# Tuning an antibody against a bacterial PqqD family protein

The target, a PqqD family protein: MTDEPSFATVRPRRLLEWREEDGRCVLLRPRLGSSRLARWVAGLGGDPYYRIRLDEVGTLIWKACDGQTALADIVARMRKRFGDQVEPADRRLAQFVRKMVKGRMITVDHPEETGDRRQETGGAGGLRRL

The starting antibody Fv: VH: QVQLVQSGAEVKKPGASVKVSCKASGYDFRYSDINWVRQAPGQGLEWMGEIDNLTDETYYDEKFQGRVTMTRDTSISTAYMELSRLRSDDTAVYYCARAFIFEPNYLDYWGQGTTVTVSS VL: DIQMTQSPSFLSASVGDRVTITCRASQSISNLLAWYQQKPEKAPKRLIYKASTLASGVPSRFSGSGSGTEFTLTISSLQPEDFATYYCQQVFSDPYTFGQGTKLEIK

Structure prediction before any mutation:
Amino acid sequence: MTDEPSFATVRPRRLLEWREEDGRCVLLRPRLGSSRLARWVAGLGGDPYYRIRLDEVGTLIWKACDGQTALADIVARMRKRFGDQVEPADRRLAQFVRKMVKGRMITVDHPEETGDRRQETGGAGGLRRL
Amino acid sequence: QVQLVQSGAEVKKPGASVKVSCKASGYDFRYSDINWVRQAPGQGLEWMGEIDNLTDETYYDEKFQGRVTMTRDTSISTAYMELSRLRSDDTAVYYCARAFIFEPNYLDYWGQGTTVTVSS
Amino acid sequence: DIQMTQSPSFLSASVGDRVTITCRASQSISNLLAWYQQKPEKAPKRLIYKASTLASGVPSRFSGSGSGTEFTLTISSLQPEDFATYYCQQVFSDPYTFGQGTKLEIK
Repeated sequence: MTDEPSFATVRPRRLLEWREEDGRCVLLRPRLGSSRLARWVAGLGGDPYYRIRLDEVGTLIWKACDGQTALADIVARMRKRFGDQVEPADRRLAQFVRKMVKGRMITVDHPEETGDRRQETGGAGGLRRL
Repeated sequence: QVQLVQSGAEVKKPGASVKVSCKASGYDFRYSDINWVRQAPGQGLEWMGEIDNLTDETYYDEKFQGRVTMTRDTSISTAYMELSRLRSDDTAVYYCARAFIFEPNYLDYWGQGTTVTVSS
Repeated sequence: DIQMTQSPSFLSASVGDRVTITCRASQSISNLLAWYQQKPEKAPKRLIYKASTLASGVPSRFSGSGSGTEFTLTISSLQPEDFATYYCQQVFSDPYTFGQGTKLEIK
């Protein structure tokens, strides 16, 4: 059986804390490399985060990255919500996901990894348990 | 079954160009990166660059910038690497290898390699 | 660029031995490291990815550990087919550099 990763099987999952402001997501990337250290700095009155503001399309994609929604289903949501203005939707999603994976803002789960039975912590700072 | 099949060995003179092909089968070619890695005789592995088959974006090691071009043709599931202005120290085996485009570049399947010999 | 340094460069061992190969990164790469095995005149074969995850079809005597800057590949009981050259590769940032290799020979 060939369980190759595909748009039908890959489920992206968020790795950063975020807030929603006026219908748009704002991602909170720690300046100091960990969310625990960032919270300690915030307790001292500093600003421990770089803020990454997403547009409407990015916000929909980010919210759908819950570790349970396949890329193919995310594309379908993009098309339903935004119509032709997101086409080519699969390429647009792929670029977003690739950038977010490279930036360690999301991770992907796919068939090869589900056999490990590892769990990852949600939110900031972690992949599923390796 | 995933397979990457490369074009045959090449003998070139200094100053020439070589274009190596890498034909993929057994998976959806569009959702992969093809990386190119070379190995000079008796030496280690050297990453050259990659191409995102879905978006056509390329990323090259600075060492090869200006001499290497990586392309693909999704209609025949084939990636290409062209190296120009060849020198004798470009003599190597050139490998293509794939990664899933939404993961780090873990190279899970490799081509058989293409020997390129540059001699005067 | 991130430099990857393997040690030892050469290792001589007997069938049945426990073998450990070390790979050190010039900066933290989290767990974004893979190990490859290459036999003479063959393409490399992936053994380990994510520092410690065994690739499909790889014997369980192979294991990987480490994070940050220091990583190890361990073969718990060396077999005749394990004589090869081993490479680590960081996949944290391009260029995705390899270690210089560790040649494992039969004693």

The site combines a helical surface around target Arg98 with nearby loops. In the starting design, Asp33, Glu50 and Asp52 of the heavy chain (HC) form salt bridges with that arginine, while HC Phe102 rests on a hydrophobic patch that includes target Phe7, Leu71, Ala94 and Val97. Lys50 of the light chain (LC) pairs with target Glu113.

Numbering runs sequentially along each chain. All structures and binding effects here are computed predictions, not measurements. Each mutant is compared with the parent sequence, meaning the best design so far.

## 1. HC I101P

The I101P mutant's predicted interaction loses strength against the parent sequence. In CDR-H3, Ile101 makes a backbone hydrogen bond to target Arg98. Proline restricts the backbone and lacks an amide hydrogen, which may disturb this arrangement, but the mutant yields no reliable structure to check. Ile101 stays.

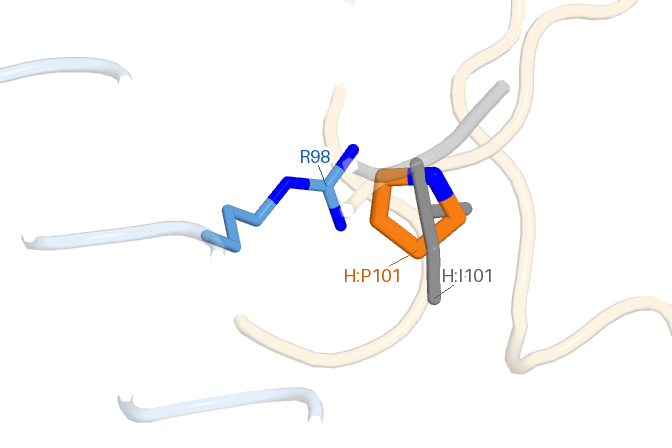
HC I101P beside target Arg98, with the old side chain gray, the new one orange and target residues blue. Throughout, dashed lines are the polar contacts of just the one model drawn; the text follows the consensus of the predictions, so the two can differ.

## 2. HC F102V

It seems that F102V is inconsequential for predicted binding. In CDR-H3, valine keeps target Ala94 and Val97 but no longer reaches Phe7, Leu71, Arg98 or Val108. The antibody shifts, and new contacts may compensate: HC Phe100 meets target Ser6 and Phe7, and HC Tyr31 hydrogen-bonds to target Asp90. The parent sequence is unchanged.

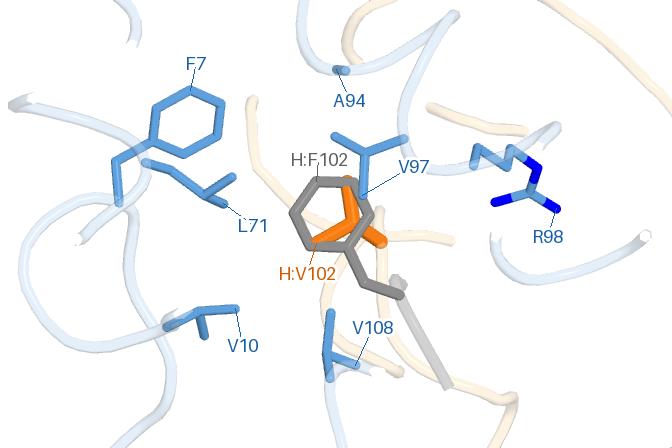
HC F102V with target Phe7, Leu71, Ala94 and Val97.

## 3. HC F102M

What F102M does to modelled binding is weaken it, so Phe102 stays. Flexible methionine may sit less securely on the patch than a rigid ring or compact valine. That remains a guess, since the mutant cannot be placed on the target with confidence.

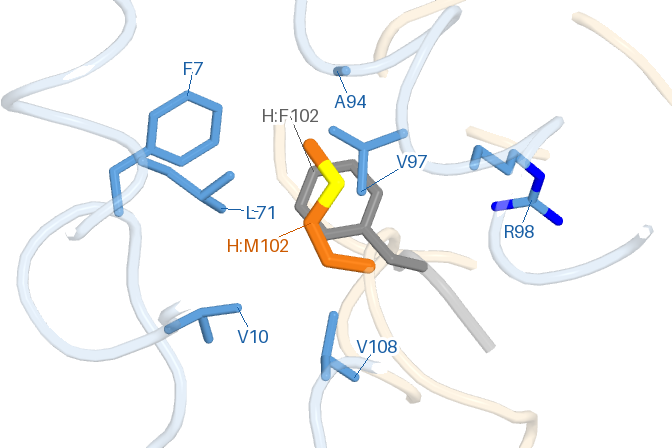
HC F102M with target Phe7, Leu71, Val97 and Val108.

## 4. HC R98K, HC F100I and LC K50H

In silico, this mutant's affinity is on par with the parent sequence, which is kept. In CDR-H3, Lys98 preserves the salt bridge to target Glu4, while Ile100 gives up the packing on target Pro5 and Val10. In CDR-L2, His50 loses the bridge to target Glu113. Fresh contacts from HC Tyr31 and Ile101 may offset these losses.

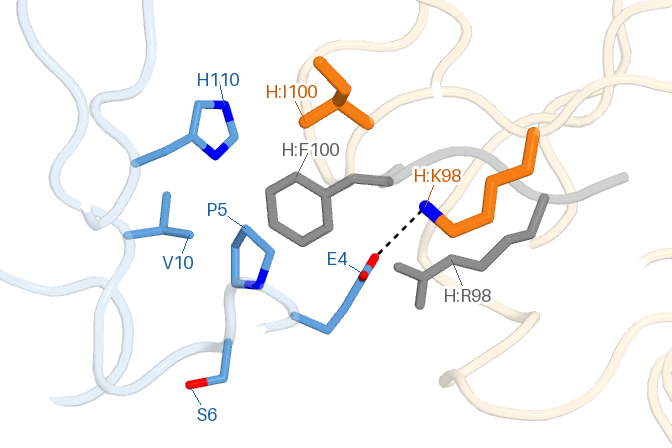
HC R98K and F100I with target Glu4, Pro5, Val10 and His110.

## 5. HC R98S

By the model's reckoning, the R98S mutant is a weaker binder than the parent sequence and is set aside. No dependable complex emerges, but serine cannot form the salt bridge to target Glu4 that both arginine and lysine make. A long, positive side chain appears useful here.

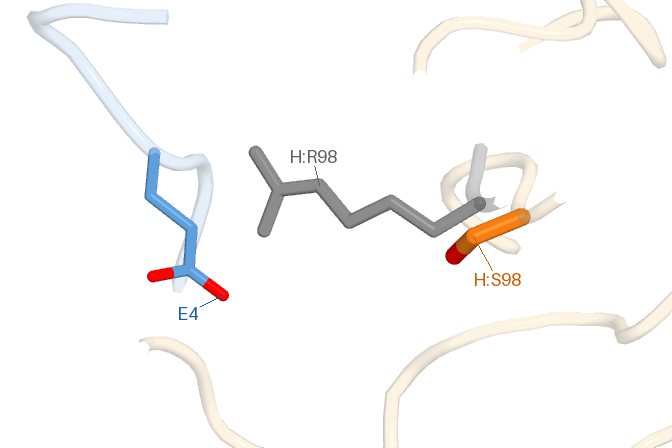
HC R98S with target Glu4.

## 6. HC E103N

The E103N mutant's computed interaction keeps the strength of the parent sequence. Glu103 in CDR-H3 lies against target Val108 and hydrogen-bonds to His110, but it also sits near the like charge of target Glu113. Asparagine only grazes Val108, so lost contact and relieved repulsion may cancel. Glu103 stays.

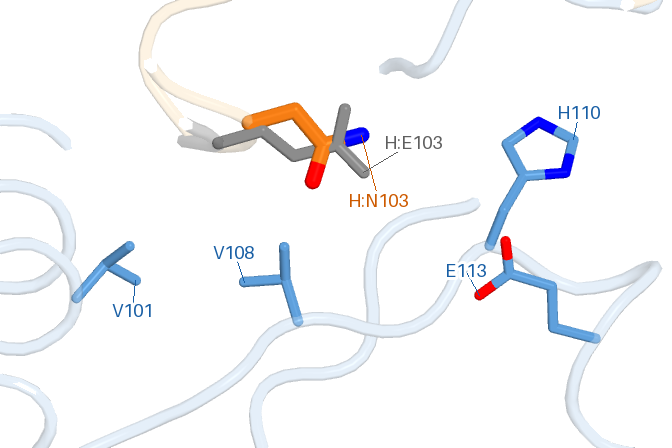
HC E103N with target Val108, His110 and Glu113.

## 7. HC D33E

It seems that D33E is highly favorable to predicted binding, and this mutant becomes the parent sequence. Either acid at this CDR-H1 position forms a salt bridge with target Arg98, but with glutamate the antibody shifts and HC Pro104 meets target Val101. The extra methylene plausibly lets the charges pair while the surrounding surfaces fit better.

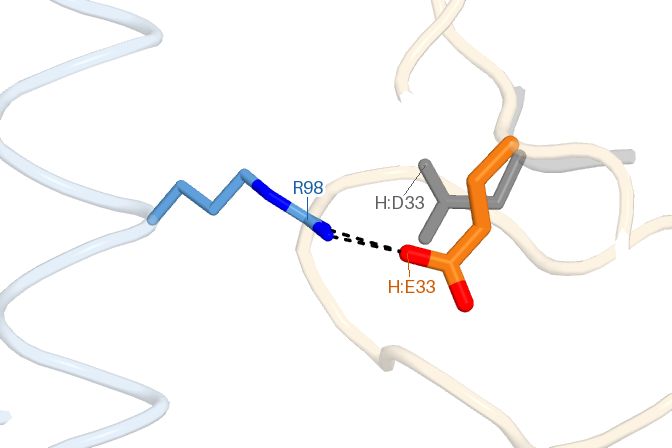
HC D33E with target Arg98.

## 8. HC E33D and HC I101F

What E33D and I101F do together is weaken predicted binding, so the pair is dropped. HC Asp33 still bridges to target Arg98. HC Phe101 lies against target Ala94 and Arg98 but lacks isoleucine's backbone hydrogen bond. Shortening the acid may undo the previous gain, though this mutant alone cannot separate the substitutions.

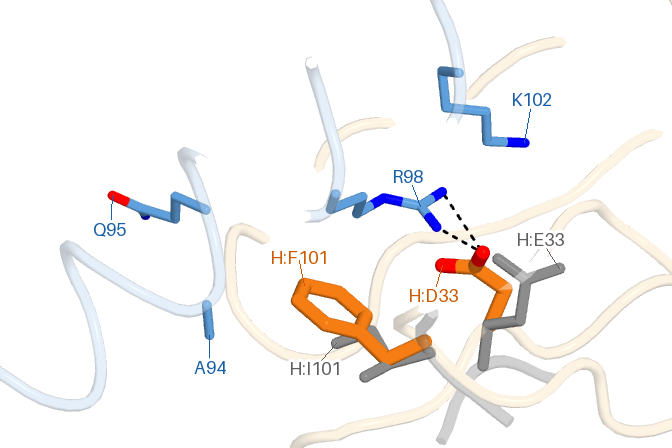
HC E33D and I101F with target Ala94, Gln95, Arg98 and Lys102.

## 9. HC I101F

In silico, the I101F mutant's affinity matches that of the parent sequence, which stands. The ring adds contact with target Ala94, and the backbone bond to target Arg98 survives. Elsewhere, HC Glu33 gains a bridge to target Lys102 while HC Glu103 leaves target Val108. This neutral result points to E33D as the likely liability in the preceding pair.

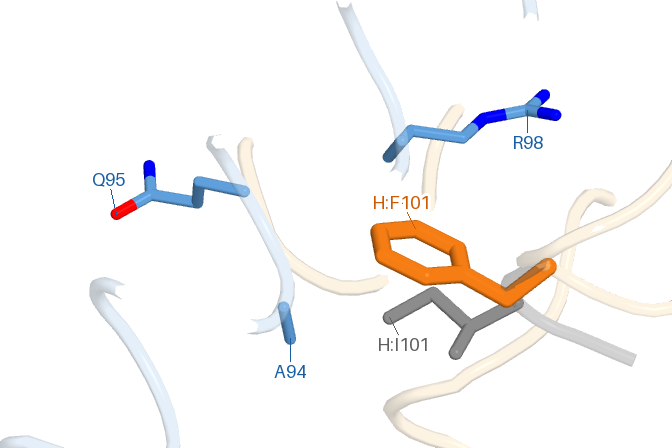
HC I101F with target Ala94, Gln95 and Arg98.

## 10. LC L32Y

By the model's reckoning, the L32Y mutant is a stronger binder, and it becomes the parent sequence. Both side chains at this CDR-L1 position touch target Arg104, but an aromatic face may better suit arginine's flat charged group. The antibody also shifts, giving LC Val91 a backbone hydrogen bond to Arg104 while LC Phe92 loses its packing there.

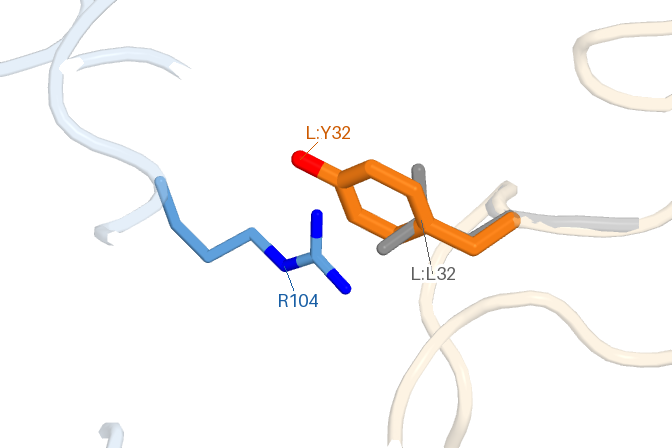
LC L32Y with target Arg104, the old binder overlaid on the new pose.

## 11. HC I101F and HC F102S

The predicted interaction of this double mutant gains strength over the parent sequence, and both substitutions carry forward. HC Phe101 now covers target Phe7, Leu71, Ala94, Val97 and Arg98, largely taking over from HC Phe102, whose replacement touches target Val10. HC Tyr31 also settles against target Asp90 and Arg91, hydrogen-bonding to the former.

Since I101F alone is neutral in an earlier parent sequence, a small neighbor may be what admits its ring to the patch. F102S is not tested alone, so the credit belongs to the pair.

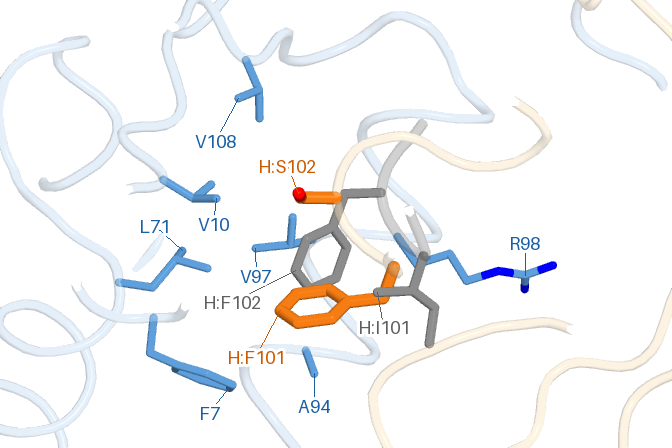
HC I101F and F102S with target Phe7, Val10, Leu71, Ala94 and Val97.

## 12. HC E33D

It seems that E33D, placed in this parent sequence, is highly unfavorable to predicted binding. Aspartate still pairs with target Arg98, yet LC Val91 loses its backbone bond to target Arg104. The contacts hardly explain so large a drop, but the acid's length again appears to matter. Glu33 stays.

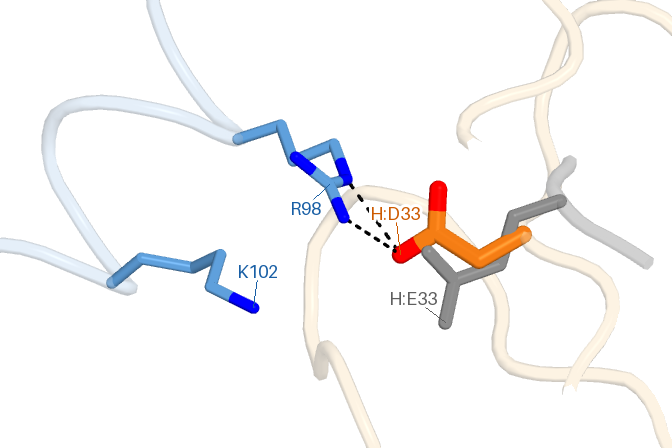
HC E33D with target Arg98 and Lys102.

## 13. HC D52Y, HC L54E and HC F100W

What these substitutions do to computed binding is strengthen it, and all three join the parent sequence. In CDR-H2, Tyr52 trades a salt bridge to target Arg98 for packing across Gln95 and Arg98, while HC Glu57 picks up a bridge to that arginine. HC Glu54 adds a charge pairing with target Arg91 that leucine cannot offer.

In CDR-H3, Trp100 exchanges packing on target Pro5 and Ser6 for contact with Glu4 and a hydrogen bond to the Pro5 backbone. Any of these changes could contribute, and none is isolated.

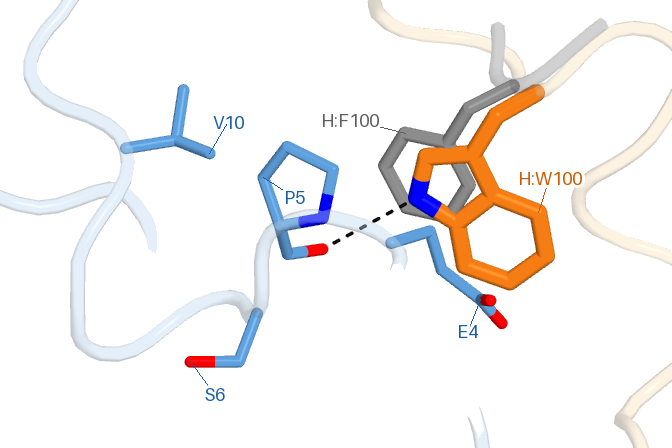
HC F100W with target Glu4, Pro5, Ser6 and Val10.

## 14. LC S56Y

In silico, the S56Y mutant's affinity is level with the parent sequence. Serine in CDR-L2 already touches target Asp3, and the much larger tyrosine finds no additional partner. Ser56 stays.

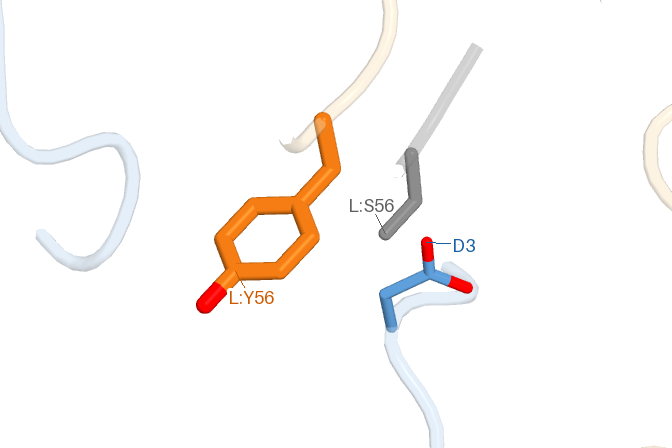
LC S56Y with target Asp3.

## 15. HC R30G

By the model's reckoning, the R30G mutant is as good a binder as the parent sequence, which is retained. Glycine in CDR-H1 removes a like charge beside target Arg91, along with most of the packing there. Arg91 then pairs with HC Asp28 instead of HC Glu54, apparently an even trade.

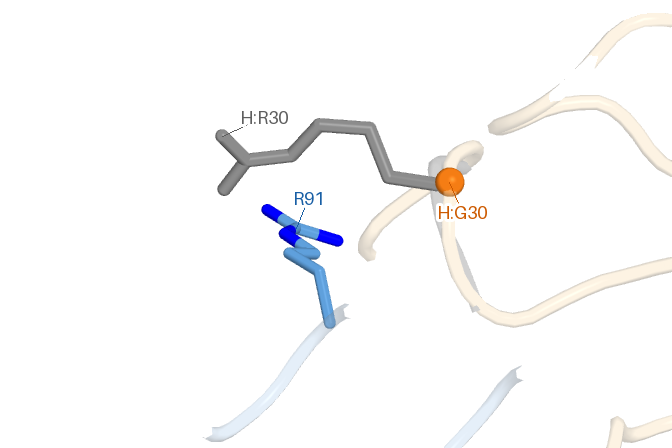
HC R30G with target Arg91.

## 16. HC Y59E and LC F92Y

This mutant's modelled interaction keeps the strength of the parent sequence, and neither substitution is adopted. Position 59 in CDR-H2 has no consistent target contact with either residue. In CDR-L3, Tyr92 repeats phenylalanine's packing and backbone hydrogen bond with target Arg104, so its hydroxyl seems to add little.

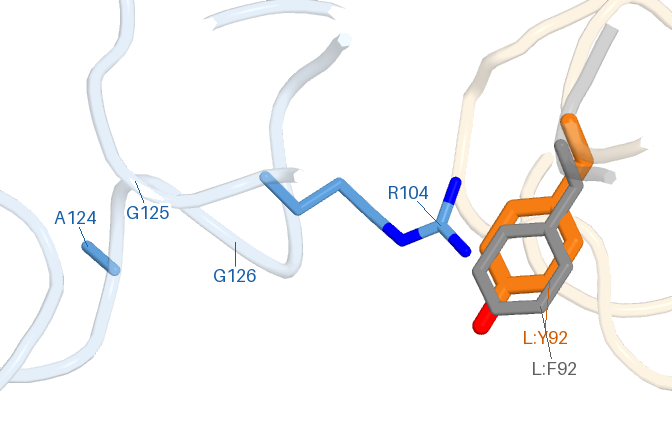
LC F92Y with target Arg104, Ala124, Gly125 and Gly126.

## 17. HC Y31M and HC F101Q

It seems that Y31M and F101Q together are highly unfavorable to predicted binding, and both are discarded. In CDR-H1, Met31 loses the hydrogen bond to target Asp90 and contact with Ala94. Polar HC Gln101 retains only Ala94 of the target's hydrophobic patch. Salt bridges to target Arg91 and Asp109 also vanish as the antibody moves. Uncovering the patch is a plausible cause, but either substitution could be responsible.

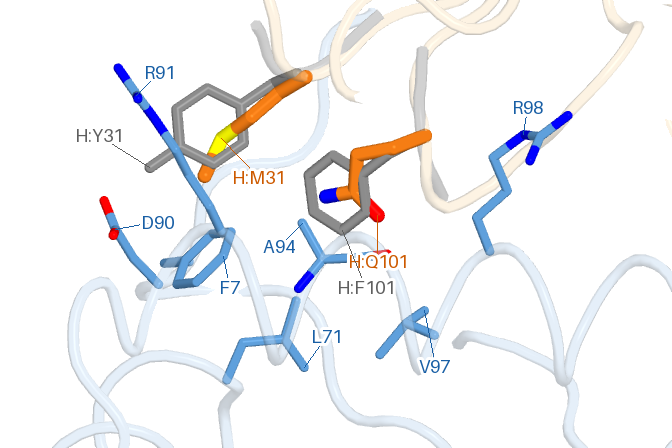
HC Y31M and F101Q with target Phe7, Leu71, Asp90, Ala94 and Val97.

## The resulting design

The best design is mutant 13, predicted to bind far better than the start and modelled with a confident interface. It carries HC D33E, D52Y, L54E, F100W, I101F and F102S, plus LC L32Y.

Its sequence: VH: QVQLVQSGAEVKKPGASVKVSCKASGYDFRYSEINWVRQAPGQGLEWMGEIYNETDETYYDEKFQGRVTMTRDTSISTAYMELSRLRSDDTAVYYCARAWFSEPNYLDYWGQGTTVTVSS VL: DIQMTQSPSFLSASVGDRVTITCRASQSISNYLAWYQQKPEKAPKRLIYKASTLASGVPSRFSGSGSGTEFTLTISSLQPEDFATYYCQQVFSDPYTFGQGTKLEIK

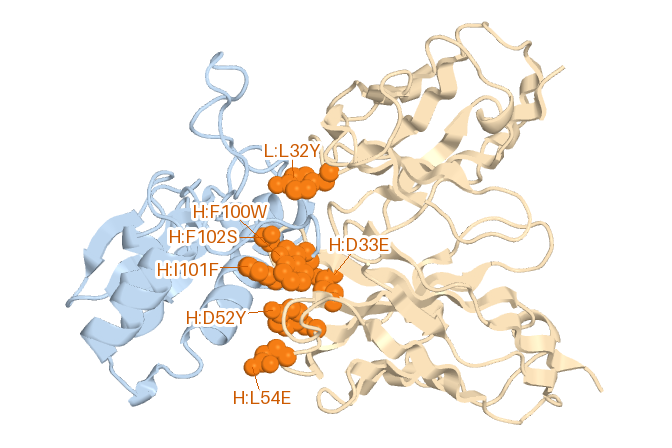
The whole final complex, with the target pale blue, the binder pale orange and side chains that differ from the start as orange spheres.

## What this target wants

The predictions favor acids facing the target's basic helical surface: HC Glu33, Glu50 and Glu57 around target Arg98, and HC Glu54 beside target Arg91. Reach appears to matter as well as charge, with glutamate strongly preferred over aspartate at HC 33.

They also favor an aromatic ring on the patch of target Phe7, Leu71, Ala94 and Val97, best supplied here by HC Phe101 next to a small Ser102. LC Tyr32 suits target Arg104, and a positive residue at HC 98 suits target Glu4. HC Tyr31, Tyr52 and Trp100 add aromatic contacts, though their individual worth is untested.

The changes to avoid are aspartate at HC 33, serine at HC 98, proline at HC 101, methionine at HC 102, and losing the rings at HC 31 and 101 together. The substitutions tried at HC 30, 59 and 103 and LC 56 and 92 offer no predicted gain.